A serine at the start of a helix is the most distinctive residue of this site, on a carrier domain-containing protein from Paenibacillus. Beside it lies a hydrophobic patch between helices and a loop, rimmed by charged side chains. The binder is a nanobody, numbered sequentially along its chain. All structures and changes in binding described here are computed, and none has been tested by experiment.

Target sequence: MNTQINAQAITDSVTRIVNQHLQSSTEIKQTDSLKERGMDSIVCMRIIVELENEFNIEIEDEDLLIENYENINTITELMSRLVAKI

Starting nanobody: QVQLVESGGGLVQAGGSLRLSCAASESIFSFYQMGWFRQAPGPEREFVATIFQDEEFKYYRNSVKGRFTISRDNAKNTVYLQMNNMKPEDTAVYYCAANESNLIVLLDGYDYWGQGTQVTVSS

Predicted starting complex, target first:
């Protein structure tokens, strides 16, 4: 299986998943605060589940901290780190 | 003001089942995210499961997926944890926790906690 990690592909996947769950009327930029764009606990956890499915990973308790999900950039950084561990 | 009381703990043999209940005071009903945590002998509580206000969305610690089921009955102000195919590593004090849904809280920001119920799984 080819597990090569592409930074842009990760960013694209994270961006798509975030936009699917926030239903924003305007484009969500990579540095936009997701909390200010309507993310609450249930939306955040739905995004987390979708990220686990998309990247075929299991996110552990230590990475389920709110600061990892502040914006698309921070989610992308977490996903890059977790995918690299596979 | 908000009180959570766990029950249903006890001794069970490996492979067995146990159902925990958490009765909540009337003021923490359908607006609260509910969760179960556990603490074995050691320094930190660990997340087990959470259920959101809509009763449909649930999230589980990976080690309990497929074995544990969280559910809630908002009419009775009660949350449940059905634990099947139990293992010795499930031995812990289990705590019920609650948080208001307008805060983004994943694992470490729950406002209200019960006093815990002991679960012991013998091999």
């Amino acid at each position: 299986m080819n597990t090569q990690i592409n930074a842009q592909a990760i960013t694209d996947s994270v961006t798509r998943i975030v936009n699917q769950h926030l239903q924003s009327s305007t484009e969500i930029k990579q540095t936009d605060s997701l909390k200010e764009r309507g993310m609450d606990s249930i939306v955040c956890m739905r995004i987390i589940v979708e990220l686990e499915n998309e990247f075929n990973i299991e996110i552990e308790d230590e990475d389920l901290l709110i600061e990892n999900y502040e914006n698309i950039n921070t989610i992308t950084e977490l996903m890059s780190r977790l995918v690299a561990k596979i | 003001q908000v009180q959570l009381v766990e029950s249903g703990g006890g001794l069970v043999q490996a492979g067995g089942s146990l159902r925990l209940s958490c009765a909540a005071s009337e003021s923490i009903f359908s607006f609260y995210q509910m969760g179960w945590f556990r603490q074995a002998p050691g320094p930190e509580r660990e997340f087990v499961a959470t259920i959101f206000q809509d009763e449909e969305f649930k999230y589980y610690r990976n080690s309990v997926k497929g074995r544990f089921t969280i559910s809630r009955d908002n009419a009775k102000n009660t949350v449940y944890l059905q634990m099947n195919n139990m293992k010795p590593e499930d031995t812990a004090v289990y705590y019920c926790a609650a948080n208001e849904s307008n805060l983004i809280v994943l694992l470490d920001g729950y406002d209200y906690w019960g006093q815990g119920t002991q679960v012991t799984v013998s091999s």

Initially, the binder's CDR3 backbone hydrogen-bonds to that serine, S41, while its L106 sits in the hydrophobic patch. In CDR2, F52, F57 and Y59 lie along the target helix running from S41 to E52.

## Trial 1: CDR2 rings and CDR3

Once F52L/Y59F/L103S/I104D is in the sequence, predicted affinity is lower. No reliable complex emerges, so only the old contacts can suggest why. Y59F removes the hydroxyl that bonds to target E52, and I104D places an acid where isoleucine touches target M39, D40 and I66. Either could hurt, but neither is tested alone.

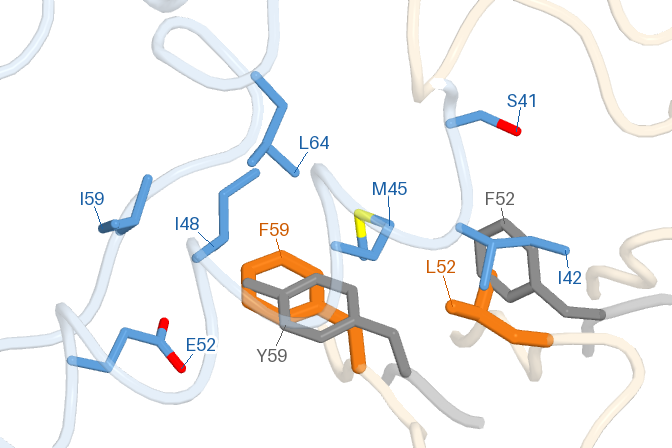
Y59F and F52L near target S41, M45 and E52, with old side chains gray, new ones orange and target residues blue. Dashes in these pictures mark polar contacts in a single prediction; the discussion ignores those that don't recur across predictions.

## Trial 2: Positions 106 and 109

The L106F/G109D variant is expected to lose affinity. Binder L106 fits among target C44, M45, I48, L64, L65 and Y69, whereas binder G109 has no stable contact. The variant's placement is uncertain; a rigid ring may fit the patch poorly, or losing glycine may strain the loop.

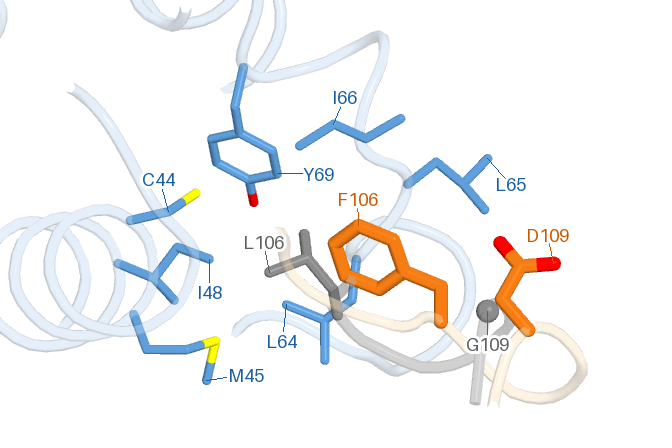
L106F and G109D with target C44, M45, L64 and Y69.

## Trial 3: Three aromatics and a leucine

In predicted binding, the F52Y/F57W/Y59E/L106I variant is impaired, and its new contacts cannot be assigned. Y59E is one plausible cause, since it replaces a ring resting on target M45, V49 and L64 with a negative charge near target E52.

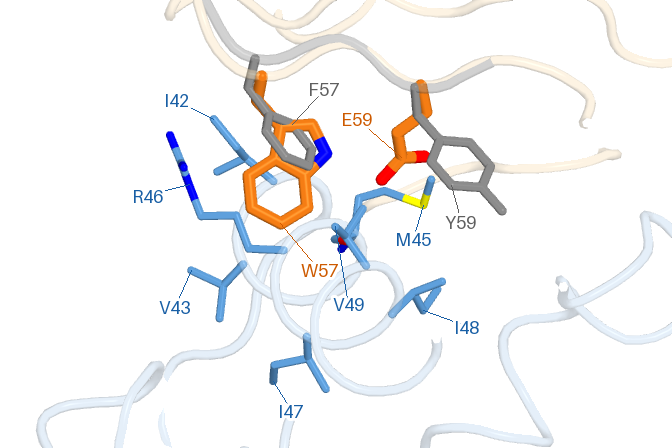
Y59E and F57W, overlaid on the earlier design's pose, near target I42, M45, R46 and V49.

## Trial 4: Positions 52 and 103

With F52W/L103A, the complex is predicted to form about as readily. Tryptophan keeps the phenylalanine's contacts with target S41, I42 and M45 and adds a hydrogen bond to S41, as does binder Q33. Binder position 103, however, loses its backbone bond to that serine. Gains and losses may cancel, and the starting design is retained.

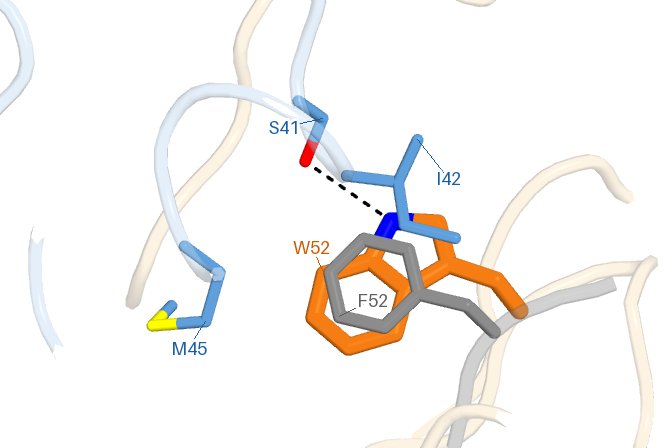
F52W beside target S41, I42 and M45.

## Trial 5: Positions 59 and 105

The binder is changed by Y59R/V105S, and the predicted result is weaker binding, with no dependable arrangement on the target. Arginine might pair with target E52, but it probably substitutes poorly for an aromatic face against target M45 and V49. V105S also alters a residue whose backbone bonds to target S41.

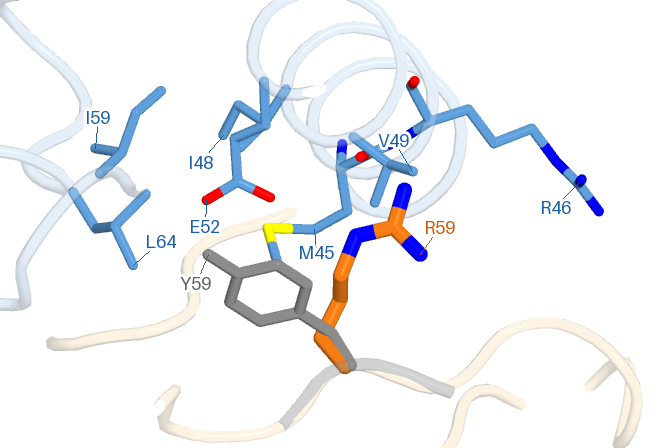
Y59R, overlaid on the earlier design's pose, near target M45, V49 and E52.

## Trial 6: Positions 102 and 103

Once N102P/L103I is introduced, predicted affinity is higher. The proline lightly brushes target D40 and S41, where asparagine had no steady contact, and isoleucine preserves the backbone bond to S41. Binder I104 now also touches S41, and binder Y32 bonds to the backbone of target I42. Proline may steady the loop in a useful shape. Both mutations are carried forward.

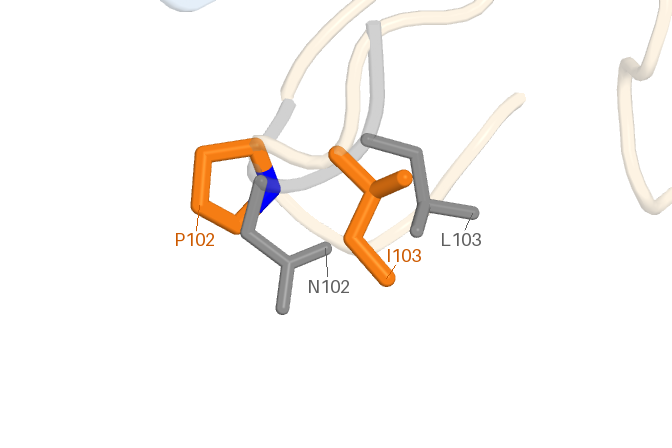
L103I and N102P, with no target residue near enough to draw.

## Trial 7: Positions 54 and 105

The D54S/V105L variant is predicted to lose affinity relative to the best design so far. Binder D54, originally salt-bridged to target R46, by now only grazes it, and binder V105 holds target S41 through its backbone. The variant cannot be placed confidently, and these contacts do not explain the loss.

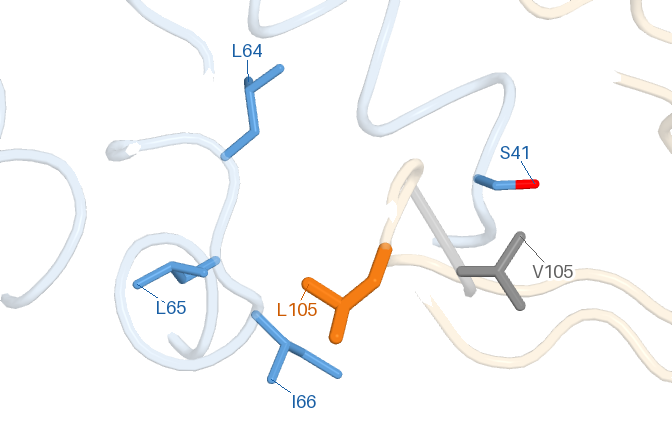
V105L with target S41, L64, L65 and I66.

## Trial 8: All three loops

Modelled binding is impaired in the Y32L/D54N/I104Y/L106I variant, whose bound geometry is unresolved. Y32L gives up hydrogen bonds to target D40 and the I42 backbone. The CDR3 mutations reshape side chains lying against target M39, C44 and I66, so several causes are possible.

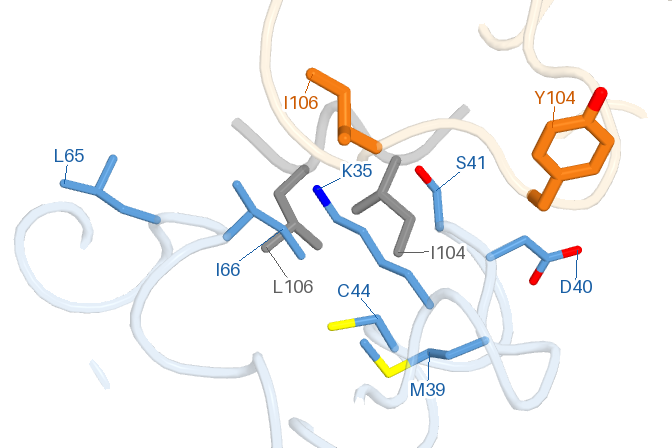
L106I and I104Y, overlaid on the earlier design's pose, near target K35, M39, C44 and I66.

## Trial 9: Positions 32, 52, 105 and 108

Upon Y32H/F52I/V105A/D108W, the complex is expected to form less readily. Histidine loses the tyrosine's hydrogen bonds, and isoleucine touches target I42 and M45 but no longer S41. Alanine keeps the backbone bond to S41 and tryptophan settles on target L65, while binder L106 leaves target Y69. The losses apparently outweigh the new contacts.

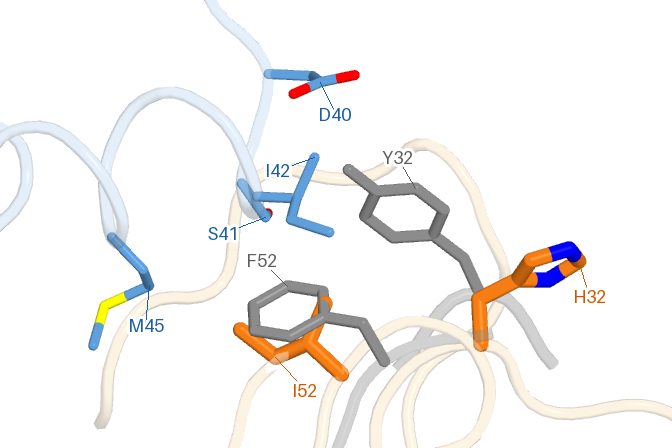
F52I and Y32H beside target D40, S41, I42 and M45.

## Trial 10: Positions 52 and 107

The binder receives F52R/L107P, and a large predicted impairment follows, leaving no trustworthy complex. Arginine brings charge to the ring's place on target I42 and M45, near the positive R46. Proline removes a leucine that touches target D61 and L64 and may distort CDR3.

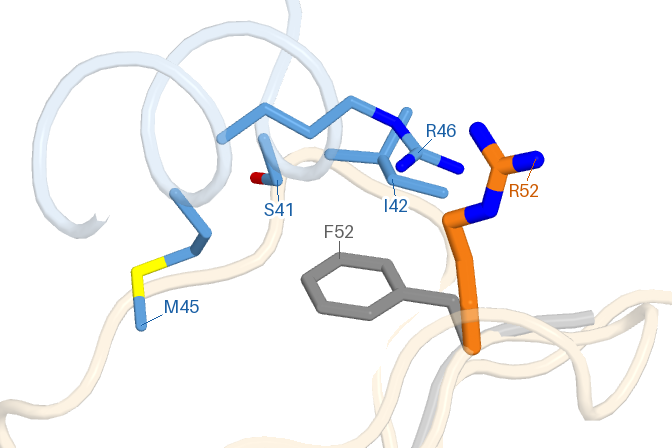
F52R, overlaid on the earlier design's pose, with target S41, I42, M45 and R46.

## Trial 11: Positions 32 and 52

With Y32M/F52V in the sequence, predicted affinity is much lower. Both mutations remove rings from around target S41 and I42. The new contacts are uncertain, but methionine lacks the tyrosine's hydroxyl, and valine is probably too short to cover the helix as phenylalanine does.

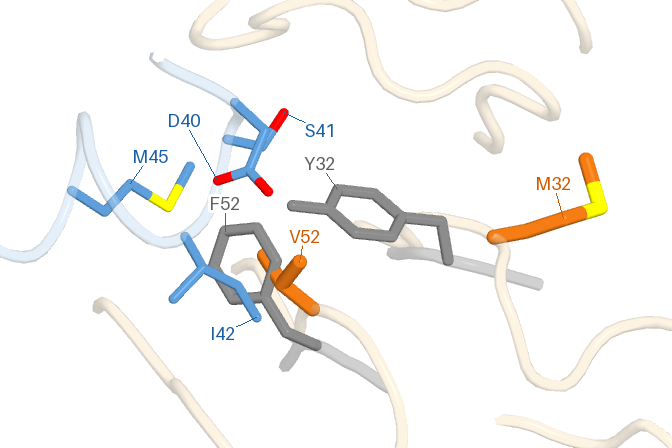
F52V and Y32M near target D40, S41, I42 and M45.

## Trial 12: Positions 54, 57, 105 and 107

The D54T/F57L/V105A/L107N variant is expected to lose much of its affinity, and it finds no well-defined position. Binder F57 spans target I42, M45, R46 and V49, a stretch that leucine may cover poorly. The other three mutations could contribute as well.

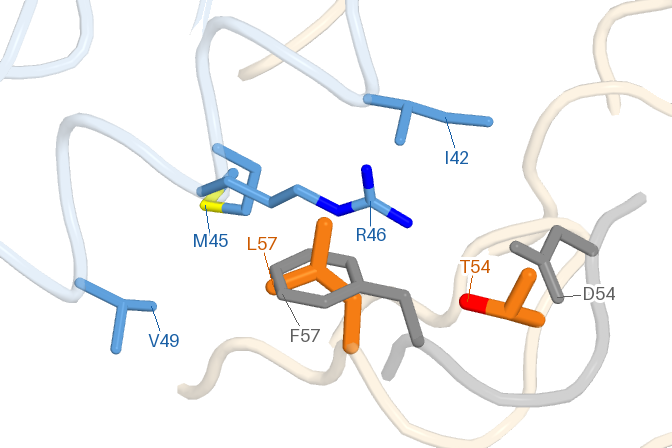
F57L and D54T with target I42, M45, R46 and V49.

## Trial 13: Positions 55, 103, 105 and 107

In predicted binding, the E55D/I103Y/V105L/L107G variant is improved. Binder L105 now lies against target S41, C44, M45, L64, L65, I66 and Y69, largely the patch previously held by binder L106. The backbone bonding to S41 passes from binder positions 103 and 105 to P102, and position 107 trades packing for a backbone bond to target L64. Binder Y103 takes over target K35 and D40 from I104. In CDR2, D55 forms a salt bridge with target R46 that the glutamate did not.

CDR3 appears to have slipped by one residue, perhaps helped by the flexible glycine. V105L also belongs to the losing pair of trial 7, which suggests that its value depends on its neighbours. All four mutations are kept.

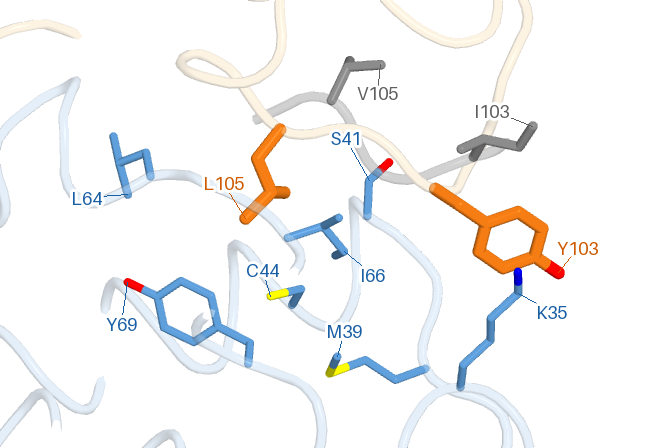
V105L and I103Y, with the old binder overlaid on the new pose, near target K35, C44, L64 and Y69.

## Trial 14: Positions 57 and 105

Upon F57Y/L105I, the complex is predicted to form far less readily, and its geometry becomes doubtful. Isoleucine branches closer to the backbone than leucine and may not reach into the hydrophobic patch. The added hydroxyl, on a ring lying against target I42, M45 and R46, could also be responsible.

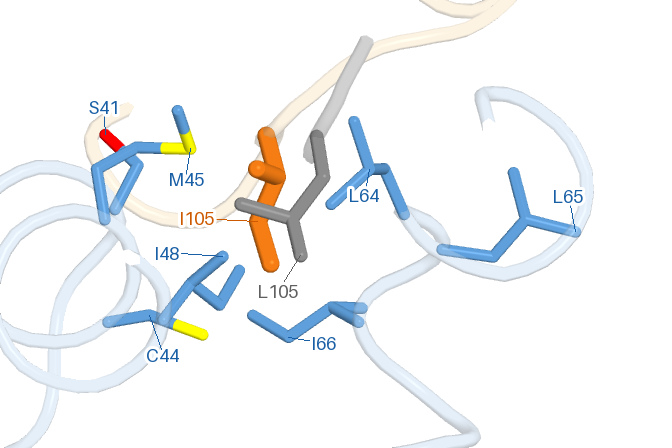
L105I among target C44, M45, L64 and I66.

## Trial 15: Positions 105 and 107

Changing the binder by L105Y/G107R weakens modelled binding. Tyrosine only grazes target S41, abandoning the patch that leucine fills, presumably because it is too bulky. Arginine loses the glycine's backbone bond to target L64 and scarcely reaches L65. Binder E46 also ends up near the like-charged target D61.

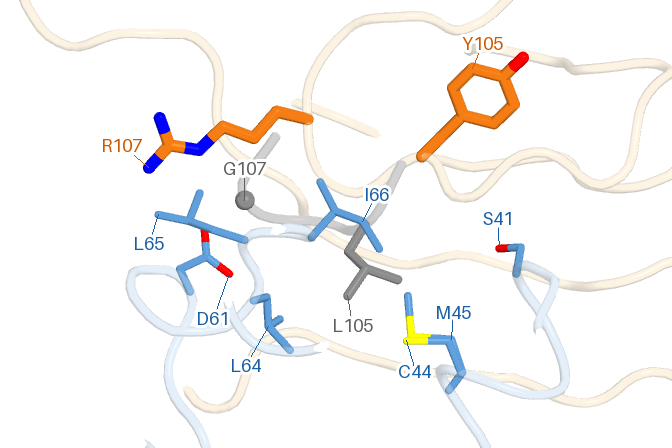
L105Y and G107R with target S41, D61, L64 and L65.

## Trial 16: Positions 99 and 101

Once N99S/S101D is in place, predicted affinity is higher. Neither position touches the target steadily before or after, so the contacts offer no explanation, although an effect on the shape of CDR3 is conceivable. Both mutations join the best design so far.

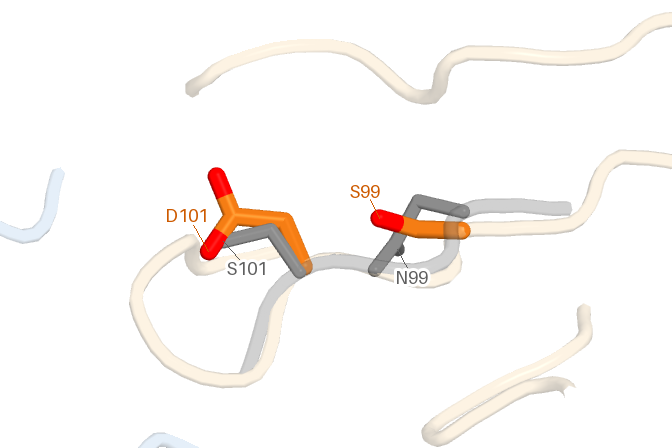
S101D and N99S, with no target residue within drawing distance.

## Trial 17: Positions 29, 32, 54 and 100

The F29S/Y32W/D54S/E100K variant is expected to gain affinity. Binder Y32 has by now lost steady contact, whereas the larger tryptophan rests on target D40 and I42 and hydrogen-bonds to S41. Binder S54 skims I42, binder F57 releases it, and positions 29 and 100 make no lasting contact. Tryptophan is the likeliest contributor, though it is not tested alone. All four mutations are carried forward.

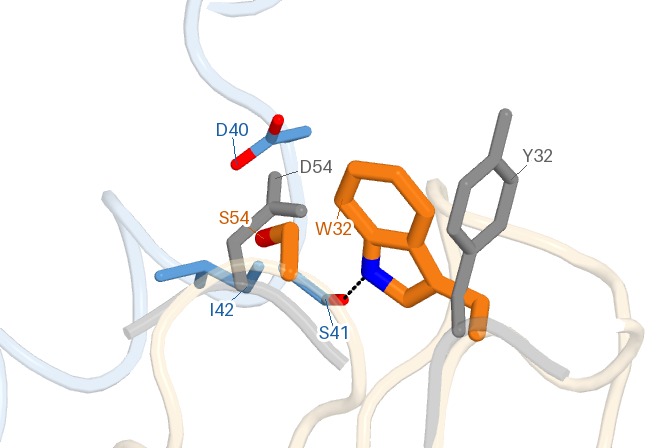
Y32W and D54S beside target D40, S41 and I42.

## Trial 18: Positions 54 and 108

Predicted binding is severely impaired in the S54A/D108M variant. Binder D108 lies against target L65 and I66 and bonds to the I66 backbone; methionine keeps only a faint touch on L65. Binder G107 also loses its bond to target L64, and binder L106 its contact with target D61. Since S54A gives up only a marginal contact, the aspartate seems the more important loss.

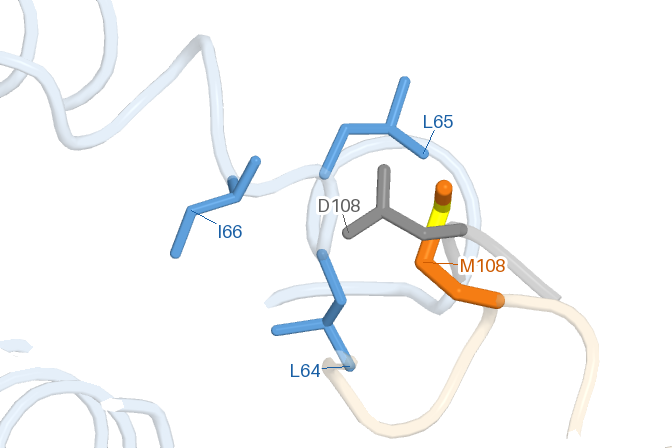
D108M with target L64, L65 and I66.

## The resulting design

The best design overall comes from trial 17 and is predicted to bind far better than the starting nanobody, with a confidently modelled interface.

Final nanobody: QVQLVESGGGLVQAGGSLRLSCAASESISSFWQMGWFRQAPGPEREFVATIFQSDEFKYYRNSVKGRFTISRDNAKNTVYLQMNNMKPEDTAVYYCAASKDPYILLGDGYDYWGQGTQVTVSS

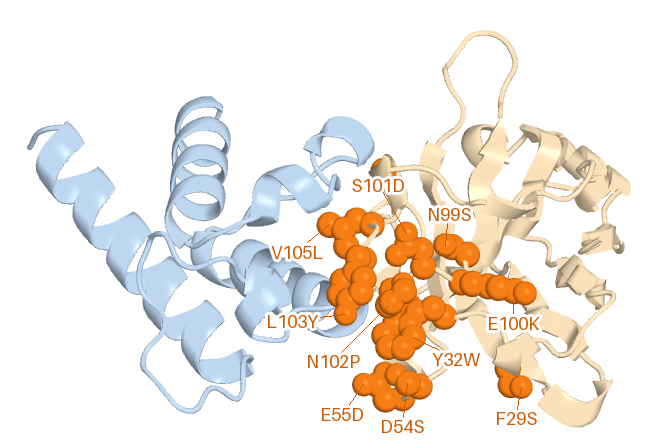
The whole final complex, with the target pale blue, the binder pale orange and side chains that differ from the start as orange spheres.

The predictions favor a binder that surrounds target S41 with hydrogen bonds and fills the adjacent hydrophobic patch with leucine. Here the binder's W32 and P102 backbone supply the bonds, and L105 fills the patch. Along the target loop from L64 to I66, the favored partners are glycine at binder position 107 and aspartate at 108, both bonding to the target backbone. Binder Y103 covers target K35 and D40.

Along the target helix, the predictions favor aromatic rings at binder positions 52, 57 and 59, all meeting target M45. Polar contacts complete this surface, with binder Y59 bonding to target E52 and binder D55 pairing with target R46.

Designs fare worse in the predictions when they include charged or aliphatic replacements for those rings, isoleucine or an aromatic in place of the leucine in the patch, or a hydrophobic residue at binder position 108. Because the mutations come in groups, these preferences remain inferences, and the CDR3 choices are best carried over together.